Biochemist: What are the two sequences?

Structural biologist: The target is ribosomal RNA large subunit methyltransferase E: MGSQWGKDKVYRRAMNEGFRSRAAYKLQEIQERFSIIREDDNIVDLGAAPGSWLQVERTLTKGKVLGVDLNPIPSIDGVMTVVGDLTTSEVQQQVKDLVGVVNVVLCDASPKLSGHKCYDQARAIGLGEDALMFAARTMKQGGNMAMKSFQGEMFHELLEEVKKHFYVVKTFHTKSTRRGSTEIYIVAKNFIGSSGDVEGHIQ

The starting binder is a nanobody, numbered sequentially along its chain: QVQLVESGGGLVQAGGSLRLSCAASGILLSLFAMAWYRQDPGKQRALVARINPLGGTAYDDSVKGRFTISRDNAKNTVHLQMNSLKPEDTAVYYCNALHSWPDLDYWGQGTQVTVSS

Structure prediction before any mutation:
């Protein structure tokens, strides 16, 4: 039985457990390994449609769970959603108004593949940069982040940028990742703080 | 209508300098990863320099220490300062603006840089 059978088994398990996609198991693996979500954390999930990670997040915290996507997210009991562009100050403020303290930022978004390798790489890295910028502008000091990325020429630059904002940064390949995929997760813990949060400490 | 307009290319002797500029209309560059790519005949465009929305920069190894990318968000421009130019720097240079959320990808028409020996 090859890796294709393994992926089919993970997909069937997700459907049997009522998850919207196999991606749900990737978040479970990350949580088991790194404990990025704490019992009372408020979670913001970027690019959350169709909501598979939201389903898992709802089970992992008593805090608020909010998904952000350009597309509507099918309803999940106890989960808030915002439809909009996460890079705008308007959406970022709306998220802070709804959630209050942002403890965890998650992003499992992928670009649509064009077939042009250079463009696809730049888009993949850009999603991670946008997620990081969101976290840098919204997250409470001490917060955690996990985001999908892809290994390639620009990955090192993204990883170094993440390290400027978090005390602990690791990379992780999930067991659910298809063989031959360049998919990788950046897991970042203990957000250092925004400029406003740490200005008093600089002197 | 989104437009990226490059300027500052031309002919220069080896060892000289050029400053490429890219002026944008229809978008706010502060929200975009900005880059300069070069294209050699028969090849795909290759990254020269990139500046992300957080201000982080990256350079191709062949230009490190000689080229500097910068942005001026108030003027909605990005620049490539090209120092110590070599004949192998001869190419068409393109400005690129990339926003991944939503997925937006804009290009200028390119500007020729020619470095004579």
């Amino acid at each position: 039985m090859g890796s294709q059978w393994g992926k089919d088994k993970v997909y069937r398990r997700a459907m049997n457990e009522g998850f919207r996609s196999r991606a749900a198991y990737k978040l479970q693996e990350i949580q088991e390994r790194f404990s990025i979500i704490r019992e009372d954390d408020n979670i913001v999930d970027l690019g959350a449609a169709p909501g598979s990670w939201l389903q898992v997040e709802r089970t992992l915290t008593k805090g608020k769970v909010l998904g952000v996507d350009l597309n509507p997210i099918p309803s999940i009991d106890g989960v808030m959603t915002v439809v909009g562009d996460l890079t705008t100050s308007e959406v970022q403020q709306q998220v802070k108004d709804l959630v209050g303290v942002v403890n965890v930022v998650l992003c499992d978004a992928s670009p649509k593949l064009s077939g042009h390798k250079c463009y696809d790489q730049a888009r993949a890295i850009g999603l991670g940069e946008d997620a990081l910028m969101f976290a840098a502008r919204t997250m409470k000091q001490g917060g955690n982040m996990a985001m999908k990325s892809f290994q390639g020429e620009m990955f090192h630059e993204l990883l170094e940028e993440v390290k400027k904002h978090f005390y602990v940064v690791k990379t992780f390949h999930t067991k659910s990742t298809r063989r031959g995929s360049t998919e990788i997760y950046i897991v970042a813990k203990n957000f250092i703080g925004s400029s406003g949060d740490v200005e008093g400490h600089i002197q | 209508q989104v437009q990226l307009v490059e300027s500052g290319g031309g002919l220069v002797q080896a060892g000289g300098s050029l400053r490429l500029s890219c002026a944008a209309s229809g978008i706010l560059l502060s929200l975009f990863a900005m880059a300069w790519y070069r294209q050699d005949p028969g090849k795909q465009r290759a990254l020269v320099a990139r500046i992300n929305p957080l201000g982080g920069t990256a350079y191709d190894d062949s230009v490190k220490g000689r080229f500097t990318i910068s942005r001026d968000n108030a003027k909605n421009t990005v620049h490539l300062q090209m120092n110590s130019l070599k004949p192998e720097d001869t190419a068409v240079y393109y400005c690129n603006a990339l926003h991944s959320w939503p997925d937006l990808d804009y290009w200028g028409q390119g500007t020729q840089v020619t470095v004579s020996s």

Biochemist: Where do they meet?

Structural biologist: Mainly along the target's helix from Cys118 to Met133, with neighbouring loops and a second helix bearing Met154 and Glu157. The nanobody uses CDR2, CDR3 and some framework. All structures and binding outcomes here are computational estimates, and none has been measured. Each step changes the baseline, meaning the best design so far.

Biochemist: What does p.Ser100Ala do in CDR3?

Structural biologist: The modelled interface deteriorates. Serine rests against the target's Leu127. Alanine keeps that contact, adds Gly126 and forms a backbone hydrogen bond to Asp130. Those gains don't explain the decline, though the missing hydroxyl may matter.

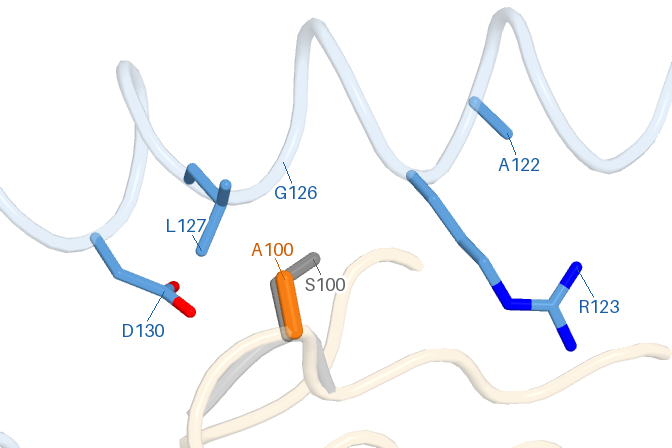
The change p.Ser100Ala near the target's Gly126, Leu127 and Asp130, with the old side chain gray, the new one orange and target residues blue. Each close-up shows one of several predicted models, with close polar atoms joined by dashes; a bond that most other predictions lack is treated as absent in the text.

Biochemist: And p.Ala33Ser, in CDR1?

Structural biologist: Here too the modelled interface deteriorates. Alanine has no consistent contact with the target, yet the serine variant cannot be placed reliably. The contacts offer no explanation.

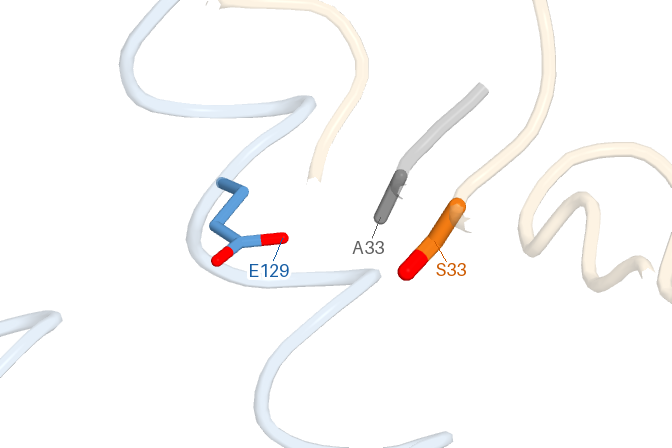
The change p.Ala33Ser with the target's Glu129.

Biochemist: What about p.Ser100Arg?

Structural biologist: The modelled interface deteriorates sharply. Where serine fits against the target's Leu127, arginine leaves the binding arrangement uncertain. There is probably too little room for a long, charged side chain against that helix.

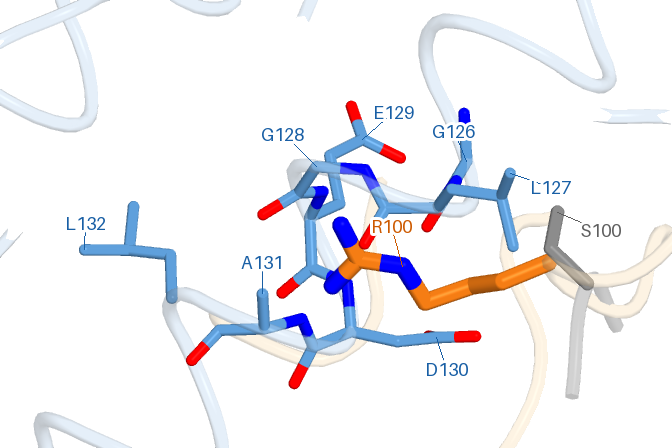
The change p.Ser100Arg, overlaid on the baseline pose, with target residues Gly126 to Leu132.

Biochemist: Does an uncharged residue behave differently, with p.Ser100Leu?

Structural biologist: No, the modelled interface again deteriorates greatly, and no dependable pose emerges. Leucine is a natural chemical partner for the target's Leu127, so size seems a likelier obstacle than charge.

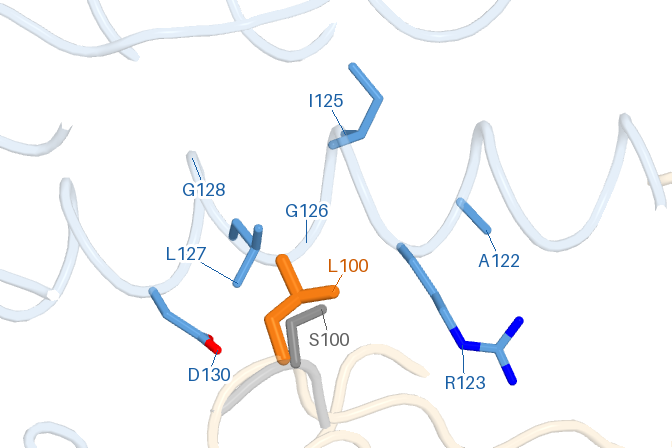
The change p.Ser100Leu, overlaid on the baseline pose, near the target's Arg123, Gly126 and Leu127.

Biochemist: How does p.Asp105Asn fare, further along CDR3?

Structural biologist: It makes the modelled interface deteriorate. Aspartate forms a salt bridge with the target's Arg123, while the asparagine variant has no trustworthy placement. The two side chains have similar shapes, which suggests that the negative charge helps in this version of the loop.

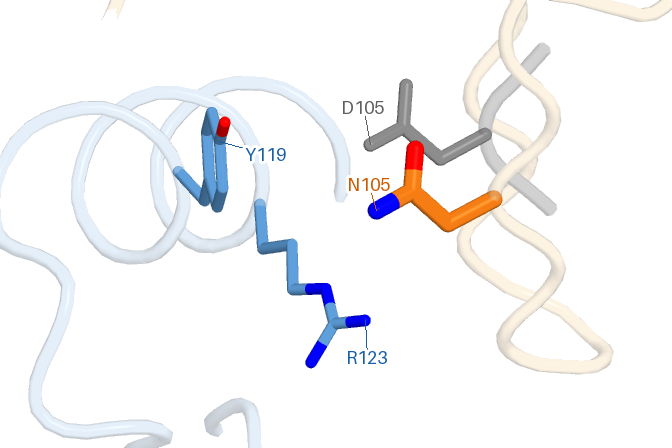
The change p.Asp105Asn with the target's Tyr119 and Arg123.

Biochemist: What happens with p.Trp101Lys?

Structural biologist: The modelled interface deteriorates severely. Tryptophan nestles among the target's Gly47, Leu86, Thr87, Cys107, Ala109 and Leu127, a largely nonpolar pocket. With lysine, the prediction settles on no clear pose. A thin, flexible chain presumably cannot fill the space of the broad ring, and burying its charge would be costly.

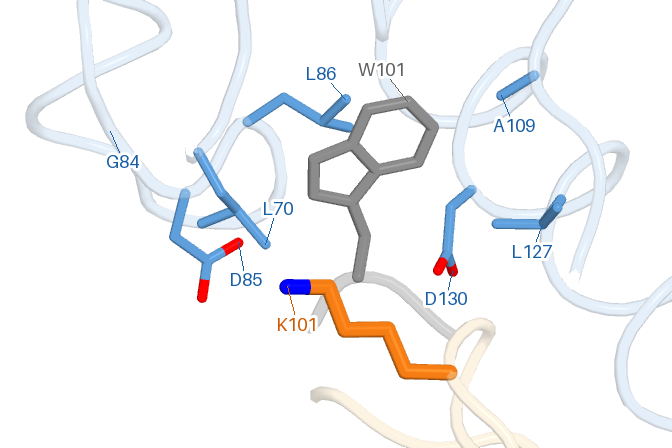
The change p.Trp101Lys, overlaid on the baseline pose, near the target's Leu86, Ala109 and Leu127.

Biochemist: And lysine one position earlier, p.Ser100Lys?

Structural biologist: That also makes the modelled interface deteriorate badly. Serine's fit against the target's Leu127 gives way to an uncertain arrangement. As with arginine and leucine, crowding is the likely cause.

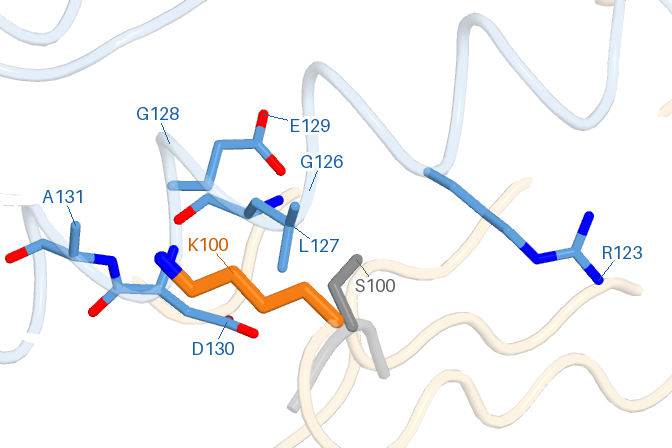
The change p.Ser100Lys, overlaid on the baseline pose, near the target's Gly126, Leu127 and Asp130.

Biochemist: In CDR2, what does p.Arg50Pro do?

Structural biologist: The modelled interface deteriorates steeply. Arginine pairs with the target's Glu129 in a salt bridge, and the proline variant cannot be positioned with confidence. Proline removes the charge and also constrains the backbone, so either effect could contribute.

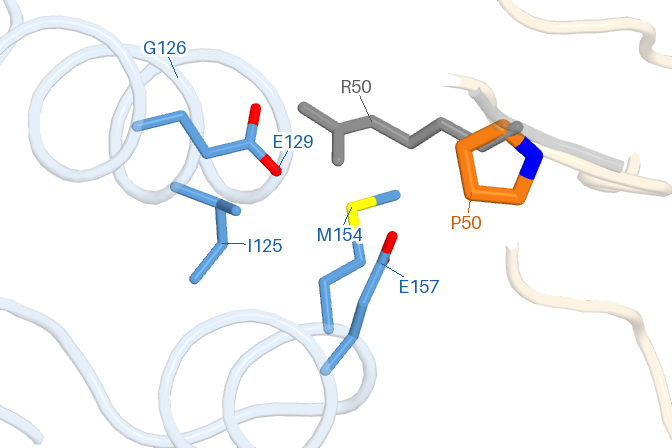
The change p.Arg50Pro, overlaid on the baseline pose, near the target's Glu129, Met154 and Glu157.

Biochemist: What comes of p.Asp103Arg, in CDR3?

Structural biologist: The modelled interface deteriorates by a wide margin. Aspartate makes a salt bridge with the target's Arg123, whereas arginine yields no reliable pose. A bulky positive side chain beside another positive charge plausibly disrupts the fit.

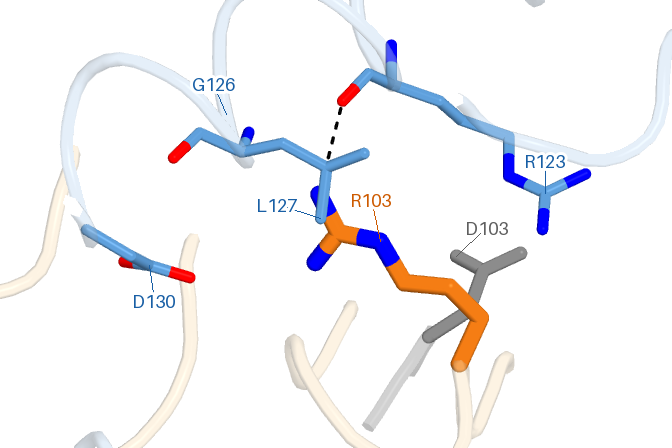
The change p.Asp103Arg near the target's Arg123, Leu127 and Asp130.

Biochemist: And p.Ala58Ser, in CDR2?

Structural biologist: The modelled interface is essentially unchanged. Alanine lies against the target's Glu157, while serine only grazes it and Met154. The hydroxyl appears to find no useful partner, and the baseline remains the starting design.

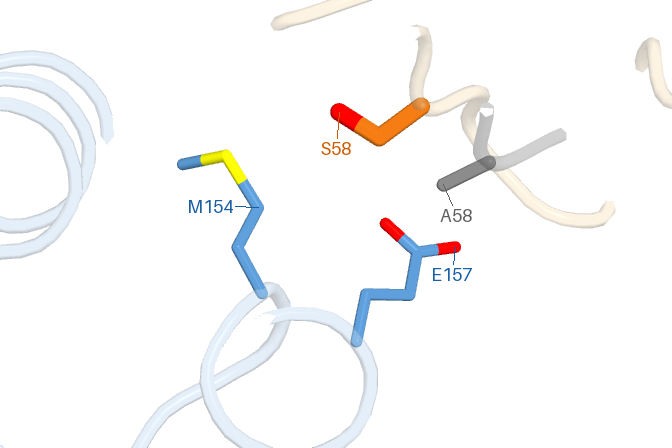
The change p.Ala58Ser with the target's Met154 and Glu157.

Biochemist: What does p.Asp103Gly do?

Structural biologist: The modelled interface improves greatly, and this becomes the baseline. Glycine makes no steady contact with the target, so the salt bridge to Arg123 disappears, as does the one from the binder's Asp105. Meanwhile the backbone of the binder's Trp101 gains a hydrogen bond to the target's Asp130.

Biochemist: How can losing salt bridges go with better predicted binding?

Structural biologist: Exposed salt bridges often contribute little, because water competes for the charges. Glycine also allows backbone angles that other residues disfavor, which may let CDR3 seat better. That suggests the trouble with arginine here lies in what it adds, more than in the loss of aspartate.

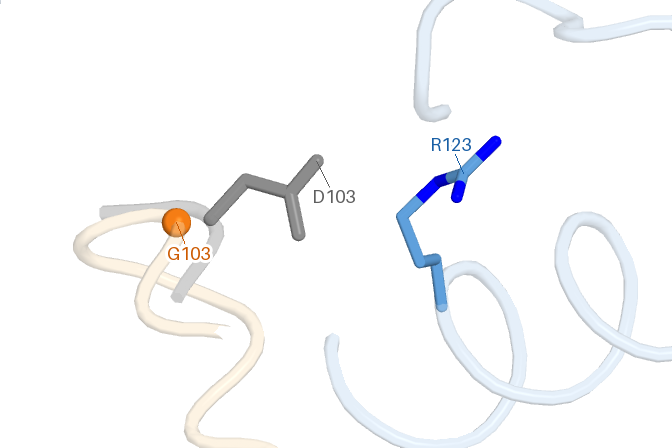
The change p.Asp103Gly with the target's Arg123.

Biochemist: On that baseline, how does p.Ser100Ile fare?

Structural biologist: The modelled interface deteriorates drastically. Serine now hydrogen-bonds to the backbone of the target's Arg123 and sits against Gly126 and Leu127. With isoleucine, no convincing pose remains. Its branched side chain cannot make that bond and probably crowds the helix.

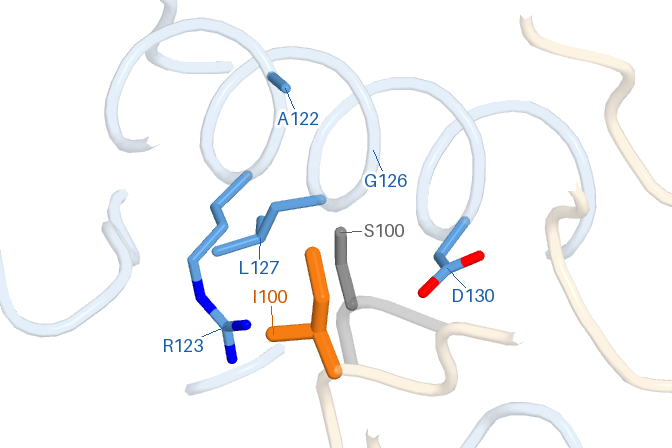
The change p.Ser100Ile near the target's Arg123, Gly126 and Leu127.

Biochemist: What about its neighbour, with p.His99Tyr?

Structural biologist: A large setback follows as the modelled interface deteriorates. Histidine both touches and hydrogen-bonds to the target's Thr87, while the tyrosine variant's placement is uncertain. Tyrosine is longer and carries its polar group further out, so it probably cannot reproduce that geometry.

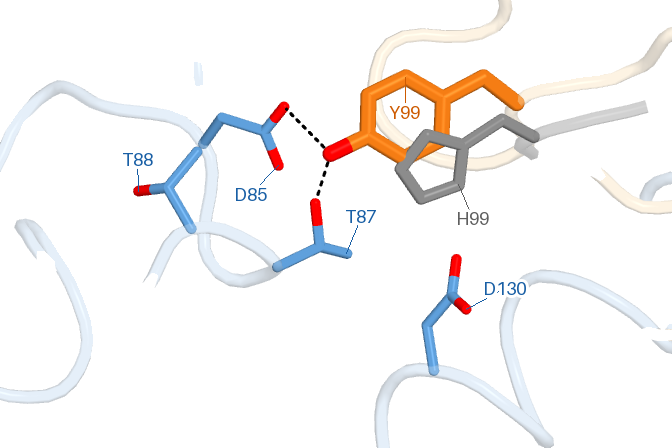
The change p.His99Tyr near the target's Asp85, Thr87 and Thr88.

Biochemist: And p.Arg50Tyr?

Structural biologist: The modelled interface deteriorates heavily. Arginine bridges to the target's Glu129 and, in this baseline, also leans on Met154. Tyrosine gives no dependable arrangement. It lacks proline's backbone restriction, so the two results together point toward arginine's charge and reach as what matters.

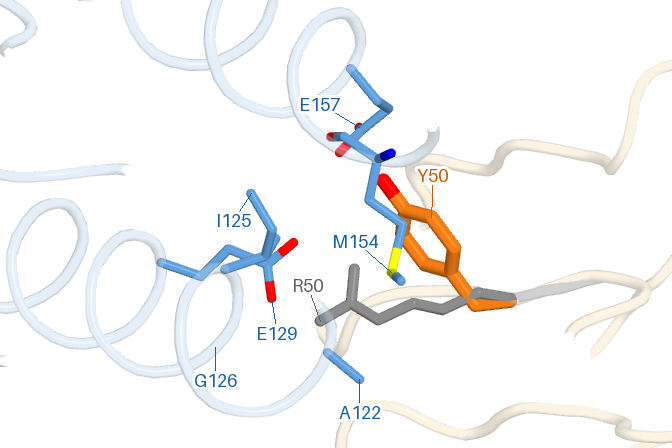
The change p.Arg50Tyr, overlaid on the baseline pose, near the target's Glu129, Met154 and Glu157.

Biochemist: What is the effect of p.Ala58Gly?

Structural biologist: The modelled interface holds about level, so alanine stays. It only brushes the target's Met154, and glycine only brushes Glu157. Elsewhere, the binder's Asp105 regains its salt bridge to the target's Arg123, while the binder's Leu54 loses contact with the target's Glu161. Position 58 seems to contribute little with any of these small residues.

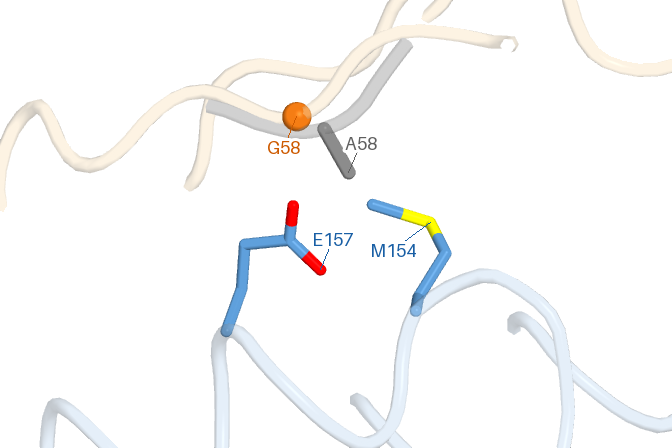
The change p.Ala58Gly with the target's Met154 and Glu157.

Biochemist: And next to it, p.Thr57Val?

Structural biologist: There is no appreciable shift in the modelled interface, and the change is not kept. Threonine and valine are similar in shape, and each makes only glancing contact with the target's Glu157. The hydroxyl appears dispensable.

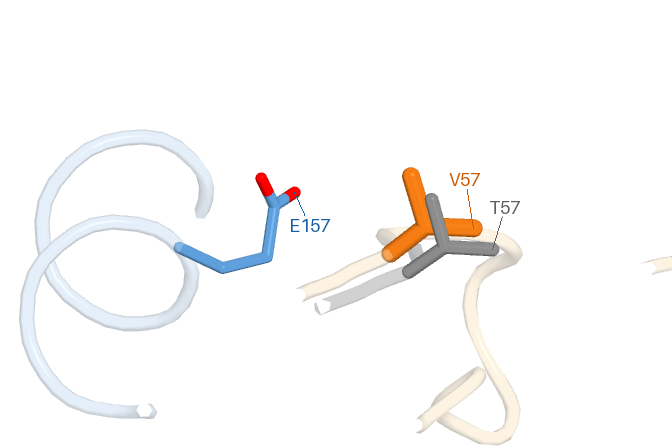
The change p.Thr57Val with the target's Glu157.

Biochemist: What does p.Leu54Phe do, also in CDR2?

Structural biologist: The modelled interface improves, and the change joins the baseline. Leucine contacts the target's Met133 and Glu161. Phenylalanine keeps both and extends to Glu129 and Leu132, so its broader ring probably covers this partly nonpolar patch more fully. In the framework, the binder's Gln44 gains a hydrogen bond to the target's His116, while the binder's Arg45 loses its backbone bond to that residue.

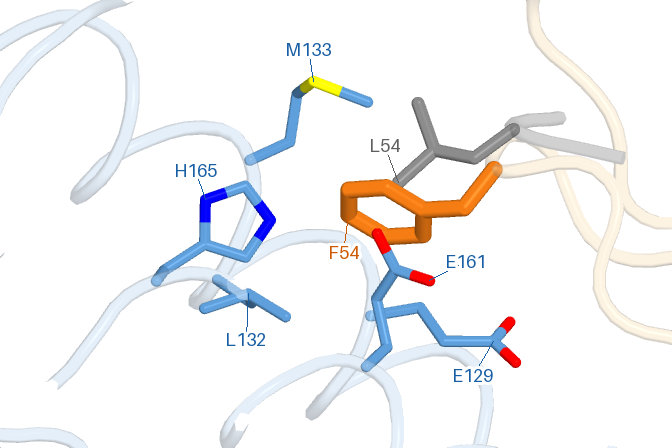
The change p.Leu54Phe near the target's Glu129, Leu132, Met133 and Glu161.

Biochemist: Which design comes out best overall?

Structural biologist: The one carrying p.Asp103Gly and p.Leu54Phe. Its interface is confidently predicted, and its expected binding is far better than that of the start: QVQLVESGGGLVQAGGSLRLSCAASGILLSLFAMAWYRQDPGKQRALVARINPFGGTAYDDSVKGRFTISRDNAKNTVHLQMNSLKPEDTAVYYCNALHSWPGLDYWGQGTQVTVSS

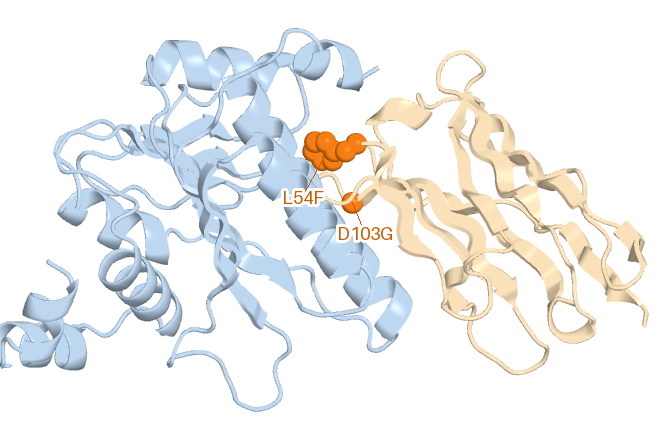
The whole final complex, with the target pale blue, the binder pale orange and side chains that differ from the start as orange spheres.

Biochemist: So what does this target want from a binder?

Structural biologist: In CDR3, the predictions favor a large aromatic residue, Trp101, in the pocket around the target's Leu86, Ala109 and Leu127. Beside it they favor the small, polar Ser100 against the helix, His99 bonded to the target's Thr87, and a flexible glycine at 103. In CDR2, they favor the positive Arg50 opposite the target's Glu129 and the aromatic Phe54 over the target's Leu132 and Met133. The binder's Tyr37, Arg45 and Trp107 also pack around the target's Tyr119, though no step tests them.

Biochemist: And what should a design avoid?

Structural biologist: The predictions disfavor bulk at binder position 100, where even alanine falls short of serine, as well as lysine at 101, tyrosine at 99, arginine at 103 and the replacements tried for Arg50. They also favor leaving Ala33 and Asp105 alone, although each is tested only in the starting design. Positions 57 and 58 tolerate the modest changes tried, without benefit. At this site, a well-seated CDR3 and good packing appear to count for more than keeping every salt bridge.